The target is a BolA/IbaG family iron-sulfur metabolism protein from unclassified Cyanobacteriota.

Target sequence: MISPTDLEALLKSGFNQADVALMDLTGAQNHYRLFISSPDFSGKPLIEQHRMVYQVLGDVLKDERLHAIEIKTDVPTPA

Starting antibody Fv, numbered sequentially along each chain: VH: EVQLVESGGGLVQPGGSLRLSCAASGFTLSEYKMHWVRQAPGKGLEWVAEFFAFDGTTYYADSVKGRFTISADTSKNTAYLQMNSLRAEDTAVYYCARDYWSFDNKQLLLRLDYWGQGTLVTVSS VL: DIQMTQSPSSLSASVGDRVTITCRASQSIGNYLAWYQQKPGKAPKLLIYSASRLQSGVPSRFSGSRSGTDFTLTISSLQPEDFATYYCQQTNGEHYTFGQGTKVEIK

A model of the two together, with the target as the first chain:
Amino acid sequence: MISPTDLEALLKSGFNQADVALMDLTGAQNHYRLFISSPDFSGKPLIEQHRMVYQVLGDVLKDERLHAIEIKTDVPTPA
Amino acid sequence: EVQLVESGGGLVQPGGSLRLSCAASGFTLSEYKMHWVRQAPGKGLEWVAEFFAFDGTTYYADSVKGRFTISADTSKNTAYLQMNSLRAEDTAVYYCARDYWSFDNKQLLLRLDYWGQGTLVTVSS
Amino acid sequence: DIQMTQSPSSLSASVGDRVTITCRASQSIGNYLAWYQQKPGKAPKLLIYSASRLQSGVPSRFSGSRSGTDFTLTISSLQPEDFATYYCQQTNGEHYTFGQGTKVEIK
């Protein structure tokens, strides 16, 4: 398991200016719904945006601290 | 404009099968989570299933798990609900709906923002 | 599954009345709660999401609030088009369960 605080910190370390929202779907801290917005996603197809997230989560997925993650990526609107 | 159109409803005997369609226009279906919600005549809304075509994630209500299966044809921008081993209690209007995920102030925001008009399934001998 | 207990099951009111509908979750769901309006023969329409956020195009006489596991939909001044059935729905878990509904009828 991985806490939402630790998971948020990991995601923010891997993406510039990231906005992160996490929902623990089961209460077991191993299955989350994730919304993540970052300019790093700009100009990338959806499959690449998801792959970028999986790359940042590599170790916690491999060691099964994170069992599953449901991802929605977003490109922030310029001001 | 976003539109959802359900079809495929009809009369079927108990134990039978039926496949419902949810045709989407004005957005790419595979980019959003999609839901099926049903309403028995004179009754309230009952959530049935959730599906994300992009990654294949599915969730089913306990009342339909093992009997209903969601799929999609992304080239037709259409989701399907395959209903097997139908029972009288499955009689309902079936709606499909889009789940819109957004973000504000570190909070995930979830809602079913667009619904189709529904298709009637009647299970009767 | 998270159960949503909605009350009252029906109510009668006059145009201009303040109407309050409540929904109680069987466990903590945070703000993951939406409200829908449904008129006979029509699909539900989203009013409120995340407990208190007004959907675009919905009149400001509709509002939502939360106290713990208790959620309230308020119509500040009931209009003729507001006679309908209202449903809450939790969006916290794997299953998005609905309340039983509240029918608002003209007095």

All structures and outcomes here are computed predictions, not measurements.

Trial 1 combined heavy F54Y, Y59D and S102L, and computed binding fell sharply. Heavy Phe54 had rested against target Leu46, Ile47 and His50, heavy Tyr59 had hydrogen-bonded to target His31 and Glu70, and heavy Ser102 had grazed target Phe35. The variant could not be placed reliably. Putting an aspartate near target Glu70 may have traded a hydrogen bond for repulsion, but no mutation was isolated.

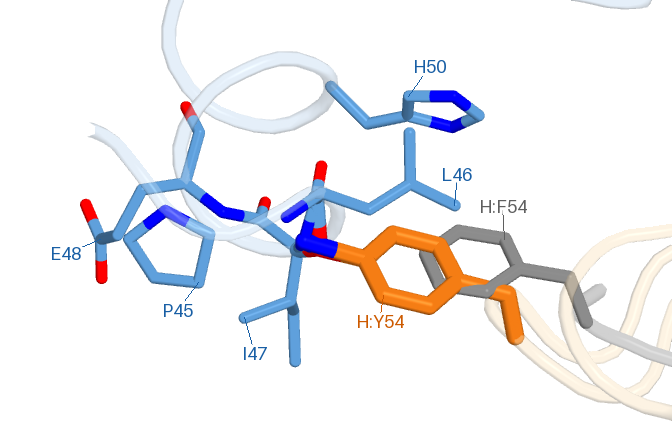
Heavy F54Y, with the old side chain in gray, the new one in orange, and target residues including Leu46, Ile47 and His50 in blue. In every panel, a dashed line is a polar contact in that particular model; the description keeps to bonds found in a majority of the models.

Trial 2, light G93V, was predicted to be strongly deleterious. The glycine had lain just within reach of target Met23, Leu25 and Arg33, and the valine gave no dependable pose. A branched side chain may not fit there, or the loop may need glycine's backbone freedom.

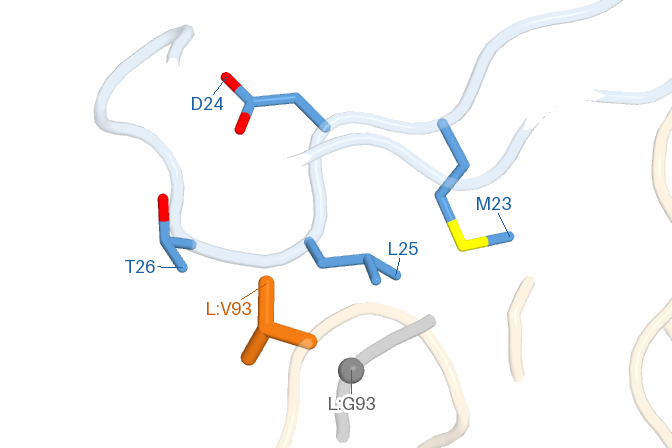
Light G93V beside target Met23, Asp24, Leu25 and Thr26.

With light E94K in trial 3, computed binding went down. The glutamate had leaned on target Leu25, while the lysine's position was uncertain. No salt bridge was at stake, so the contacts did not explain the loss.

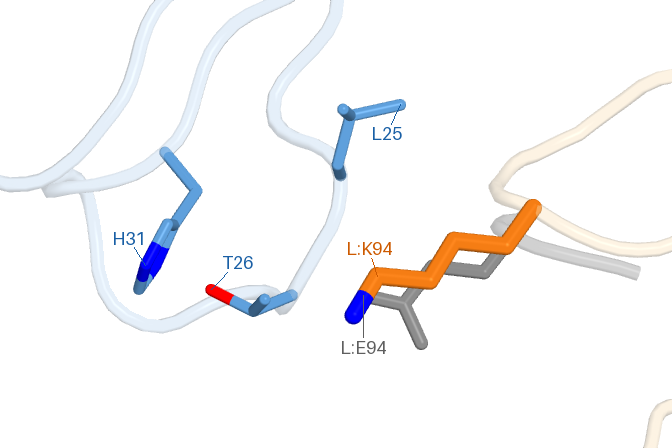
Light E94K near target Leu25, Thr26 and His31.

Trial 4 joined heavy L110I with light N92Y and E94K, and computed binding went up, making this the running best. Heavy Leu110 had only brushed target Met23, whereas the isoleucine packed against target Phe35. Light Tyr92 turned the asparagine's marginal contact with target Met23 into packing, and light Lys94 stayed against target Leu25.

Elsewhere, heavy Phe52 gained target Lys72, and heavy Trp101 exchanged target Arg33 for Phe35 and Thr73. Heavy Tyr59 lost its hydrogen bond to target His31, and heavy Leu108 left target Met23. Better coverage of the nonpolar side chains on the target's strands plausibly drove the gain. All three mutations were carried forward, though none could be credited individually, and E94K had been unfavorable alone.

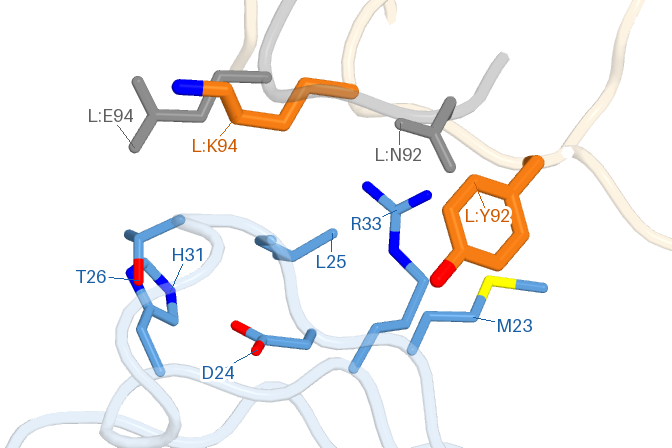
Light E94K and N92Y with target residues including Met23, Leu25 and Arg33.

In trial 5, heavy W101F sent computed binding far down. The tryptophan had spanned target Phe35, Lys72, Thr73 and Asp74. No trustworthy pose emerged with phenylalanine, suggesting that an aromatic ring alone could not stand in for the larger indole.

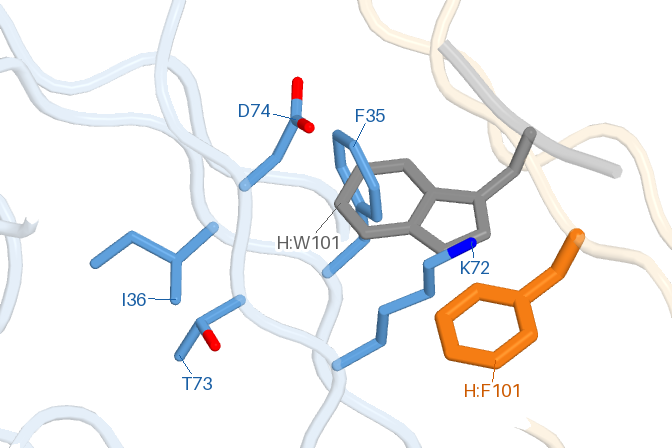
Heavy W101F among target Phe35, Ile36, Lys72, Thr73 and Asp74.

Trial 6, light T91L, was predicted to be beneficial and became the running best. Both side chains only skimmed target Met23, and the contact changes lay in heavy CDR-H3. Heavy Trp101 gave up packing on target Thr73 and Asp74 for a hydrogen bond to the Thr73 backbone. The backbone of heavy Phe103 bonded to target Asp74, and heavy Lys106 settled against target Asp19. The leucine probably acted indirectly, by adjusting how that loop sat.

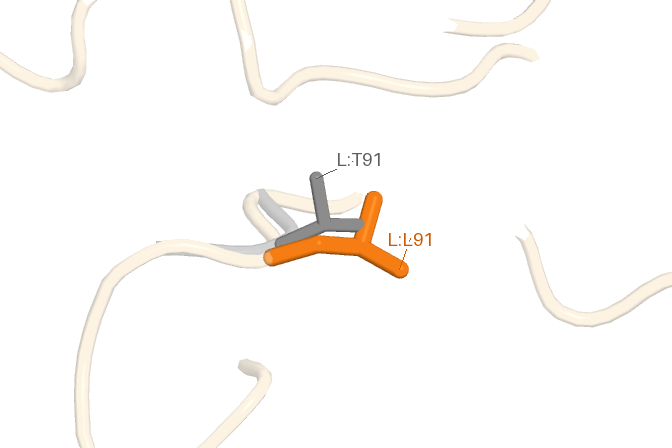
Light T91L, with no target residue close enough to be drawn.

Trial 7 repeated heavy W101F on this new background, and computed binding again dropped steeply. The indole had now been donating a hydrogen bond to the backbone of target Thr73, which a phenyl ring cannot do, and the variant had no reliable pose. Because the same mutation had been costly before that bond appeared, size and shape probably mattered too.

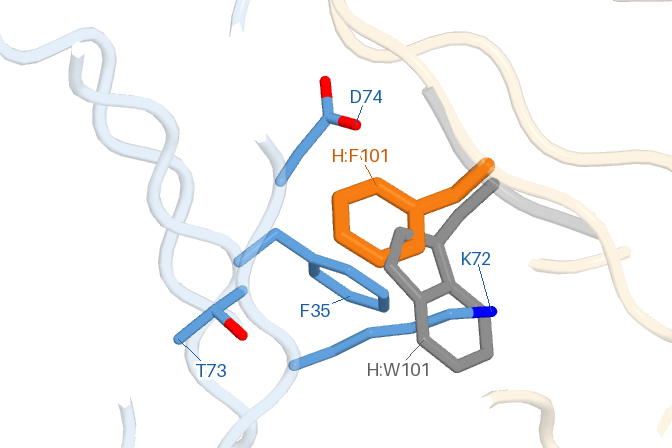
Heavy W101F beside target Phe35, Lys72, Thr73 and Asp74.

Heavy E50V and Y59A with light Y32S made up trial 8, which was predicted to be highly deleterious. Heavy Glu50 had formed a salt bridge with target Arg33, heavy Tyr59 had hydrogen-bonded to target Glu70, and light Tyr32 had covered target Met23. The shorter replacements presumably supplied none of this, but their placement was uncertain and their separate costs unknown.

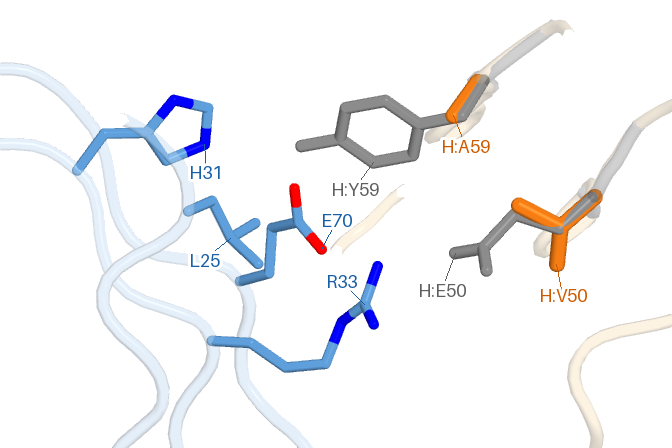
Heavy Y59A and E50V, laid onto the earlier design's pose, with target Leu25, His31, Arg33 and Glu70.

Trial 9 introduced heavy E50K with light G93D and K94T, and computed binding went far down. No confident complex was obtained. The lysine replaced the salt-bridge partner of target Arg33 with a like charge, a plausible cause. However, the trial also removed the light-chain glycine near that arginine and shortened the side chain resting on target Leu25.

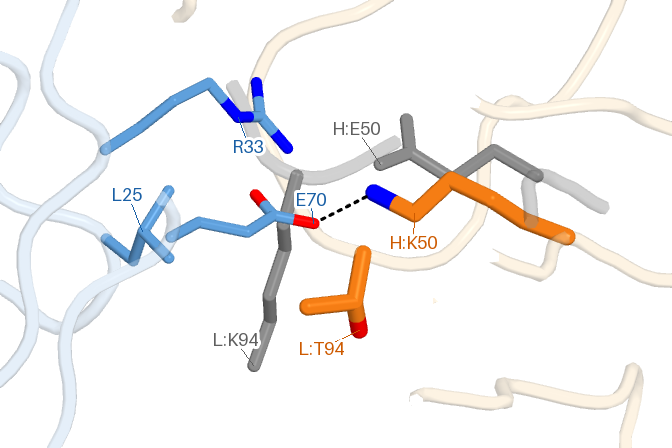
Heavy E50K and light K94T near target Leu25, Arg33 and Glu70.

In trial 10, heavy K106G raised computed binding and was kept in the running best. The lysine had packed against target Asp19, which the glycine hardly reached, so the contacts did not explain the gain. Glycine may have eased the CDR-H3 conformation, or removed a charge that in the starting design had sat near target Lys12.

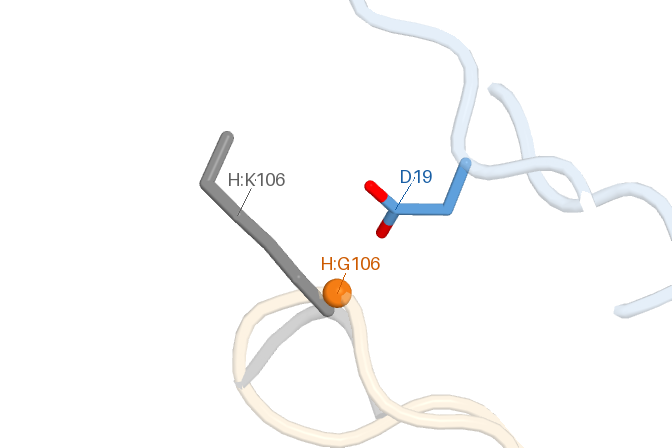
Heavy K106G next to target Asp19.

For trial 11, heavy S30R, F52Y and L108M, the prediction was strongly deleterious. Heavy Ser30 had been at the fringe of target Leu46, heavy Phe52 against target Lys72, and heavy Leu108 on target Ala21 and Phe35. Added bulk or a more flexible side chain could have disturbed these fits, but without a dependable pose the cause stayed unresolved.

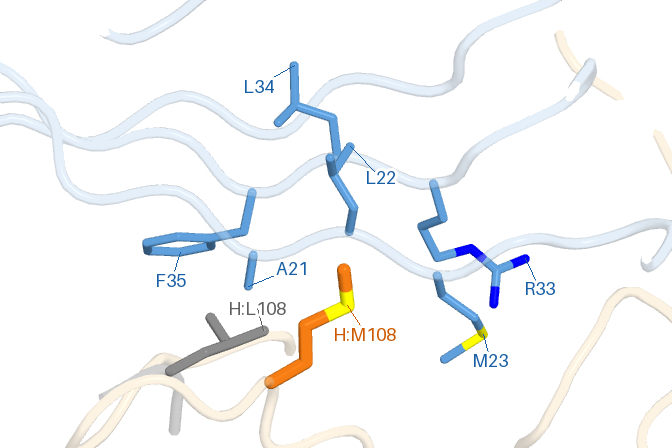
Heavy L108M with target residues including Ala21, Met23 and Phe35.

Trial 12 made heavy F54T, Y59K and F103L, and computed binding fell a long way. Heavy Phe103 had lain broadly across the target's strands, touching Asp19, Val20, Ala21, Phe35, Ile36, Ser37 and Asp74. The other two rings had served the target's helix and Glu70. The variant could not be positioned with confidence, and losing three aromatic side chains probably removed too much packing surface.

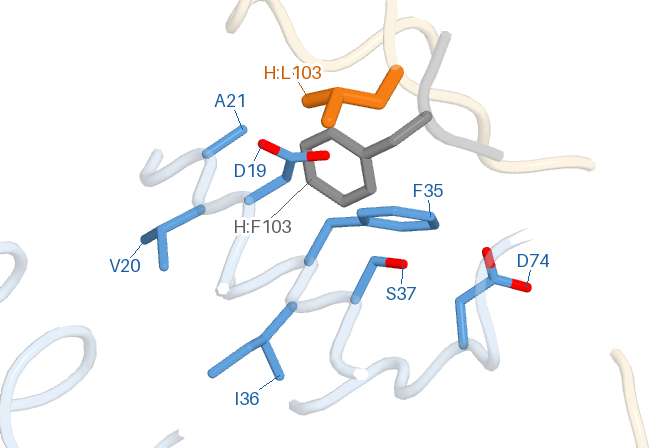
Heavy F103L among target residues including Asp19, Ala21, Phe35 and Asp74.

Heavy W101H, in trial 13, was predicted to be deleterious. Histidine kept the packing on target Phe35 and Lys72 and added Asp74, but lacked the hydrogen bond to target Thr73. Heavy Phe103 lost both its packing and its bond with target Asp74, while the backbone of heavy Glu31 gained a bond to target Lys72. The penalty was milder than with phenylalanine, perhaps because a polar ring better suited this partly polar site, yet neither smaller ring matched tryptophan.

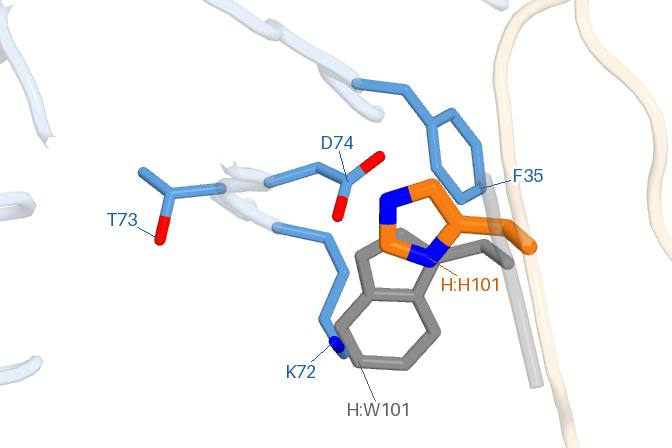
Heavy W101H with target Phe35, Lys72, Thr73 and Asp74.

Trial 14 brought together heavy F103D and L108I and light L91S, with a large drop in computed binding. The pose was unreliable. Aspartate put a negative charge where a ring had touched target Asp19 and Asp74, which probably cost packing and added repulsion. Reshaping heavy Leu108 over target Ala21 and Phe35, and giving up the favorable light Leu91, may also have contributed.

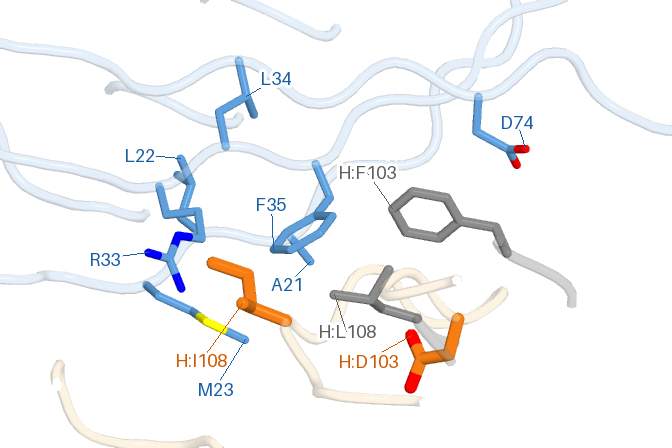
Heavy F103D and L108I, laid onto the earlier design's pose, with target residues including Ala21, Phe35 and Asp74.

In trial 15, heavy F103I alone was predicted to be strongly deleterious. Isoleucine retained only target Asp19 and Phe35 from the ring's wide footprint, and the backbone hydrogen bond to target Asp74 disappeared. Farther off, heavy Glu31 left target Leu46 and light Tyr92 left target Met23. Hydrophobicity apparently was not enough without the ring's flat shape and reach.

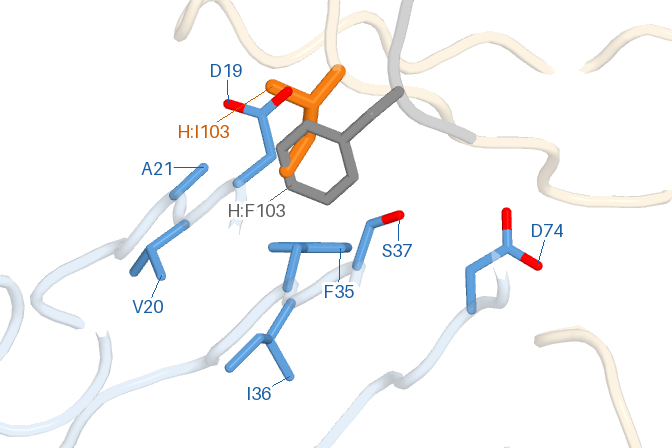
Heavy F103I among target residues including Asp19, Val20, Phe35 and Asp74.

Trial 16, heavy L108K, took computed binding sharply down. Lysine still packed against target Ala21 and Phe35, but heavy Phe103 lost its hold on target Asp74 and heavy Ile110 came away from target Phe35. A new hydrogen bond from light Lys94 to the backbone of target Leu25 did not compensate. Placing a charge on this nonpolar patch was the likely cost.

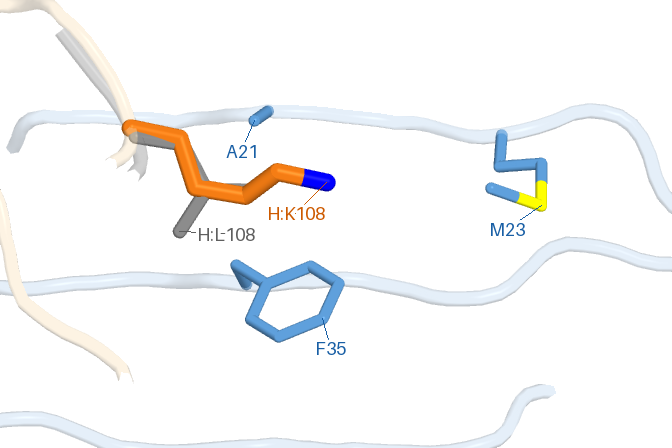
Heavy L108K beside target Ala21, Met23 and Phe35.

The overall best was the design from trial 10, carrying heavy K106G and L110I and light T91L, N92Y and E94K. Its computed binding was far above that of the start, and its interface was modelled with confidence.

Final sequence: VH: EVQLVESGGGLVQPGGSLRLSCAASGFTLSEYKMHWVRQAPGKGLEWVAEFFAFDGTTYYADSVKGRFTISADTSKNTAYLQMNSLRAEDTAVYYCARDYWSFDNGQLLIRLDYWGQGTLVTVSS VL: DIQMTQSPSSLSASVGDRVTITCRASQSIGNYLAWYQQKPGKAPKLLIYSASRLQSGVPSRFSGSRSGTDFTLTISSLQPEDFATYYCQQLYGKHYTFGQGTKVEIK

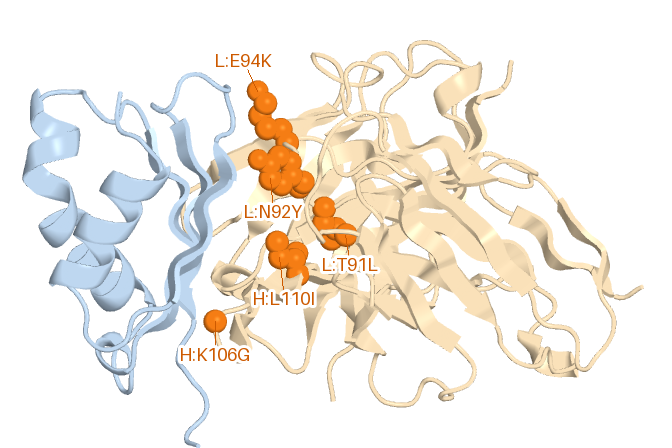
The whole final complex, with the target in pale blue, the binder in pale orange, and side chains that differ from the start as orange spheres.

The predictions favored aromatic and nonpolar coverage of the target's strands, centered on Phe35. The clearest preferences, each supported by single mutations, were tryptophan at heavy 101, phenylalanine at heavy 103 and leucine over lysine at heavy 108. Leucine at light 91 and glycines at light 93 and heavy 106 were also preferred despite little direct contact, possibly for loop shape.

Evidence for the surrounding positions came from modelled contacts and combined mutations. It favored nonpolar heavy Ile110 on target Phe35, the rings of light Tyr32 and Tyr92 on target Met23, heavy Phe52 on target Lys72, and heavy Phe54 on the target's helix. The polar partners were heavy Glu50 and light Tyr96 for target Arg33, and heavy Tyr59 for target Glu70. The predictions argued against shrinking the two central CDR-H3 aromatics, charging the patch at target Ala21 and Phe35, or enlarging light Gly93 and, less conclusively, against adding like charges beside target Arg33, Glu70 or Asp74.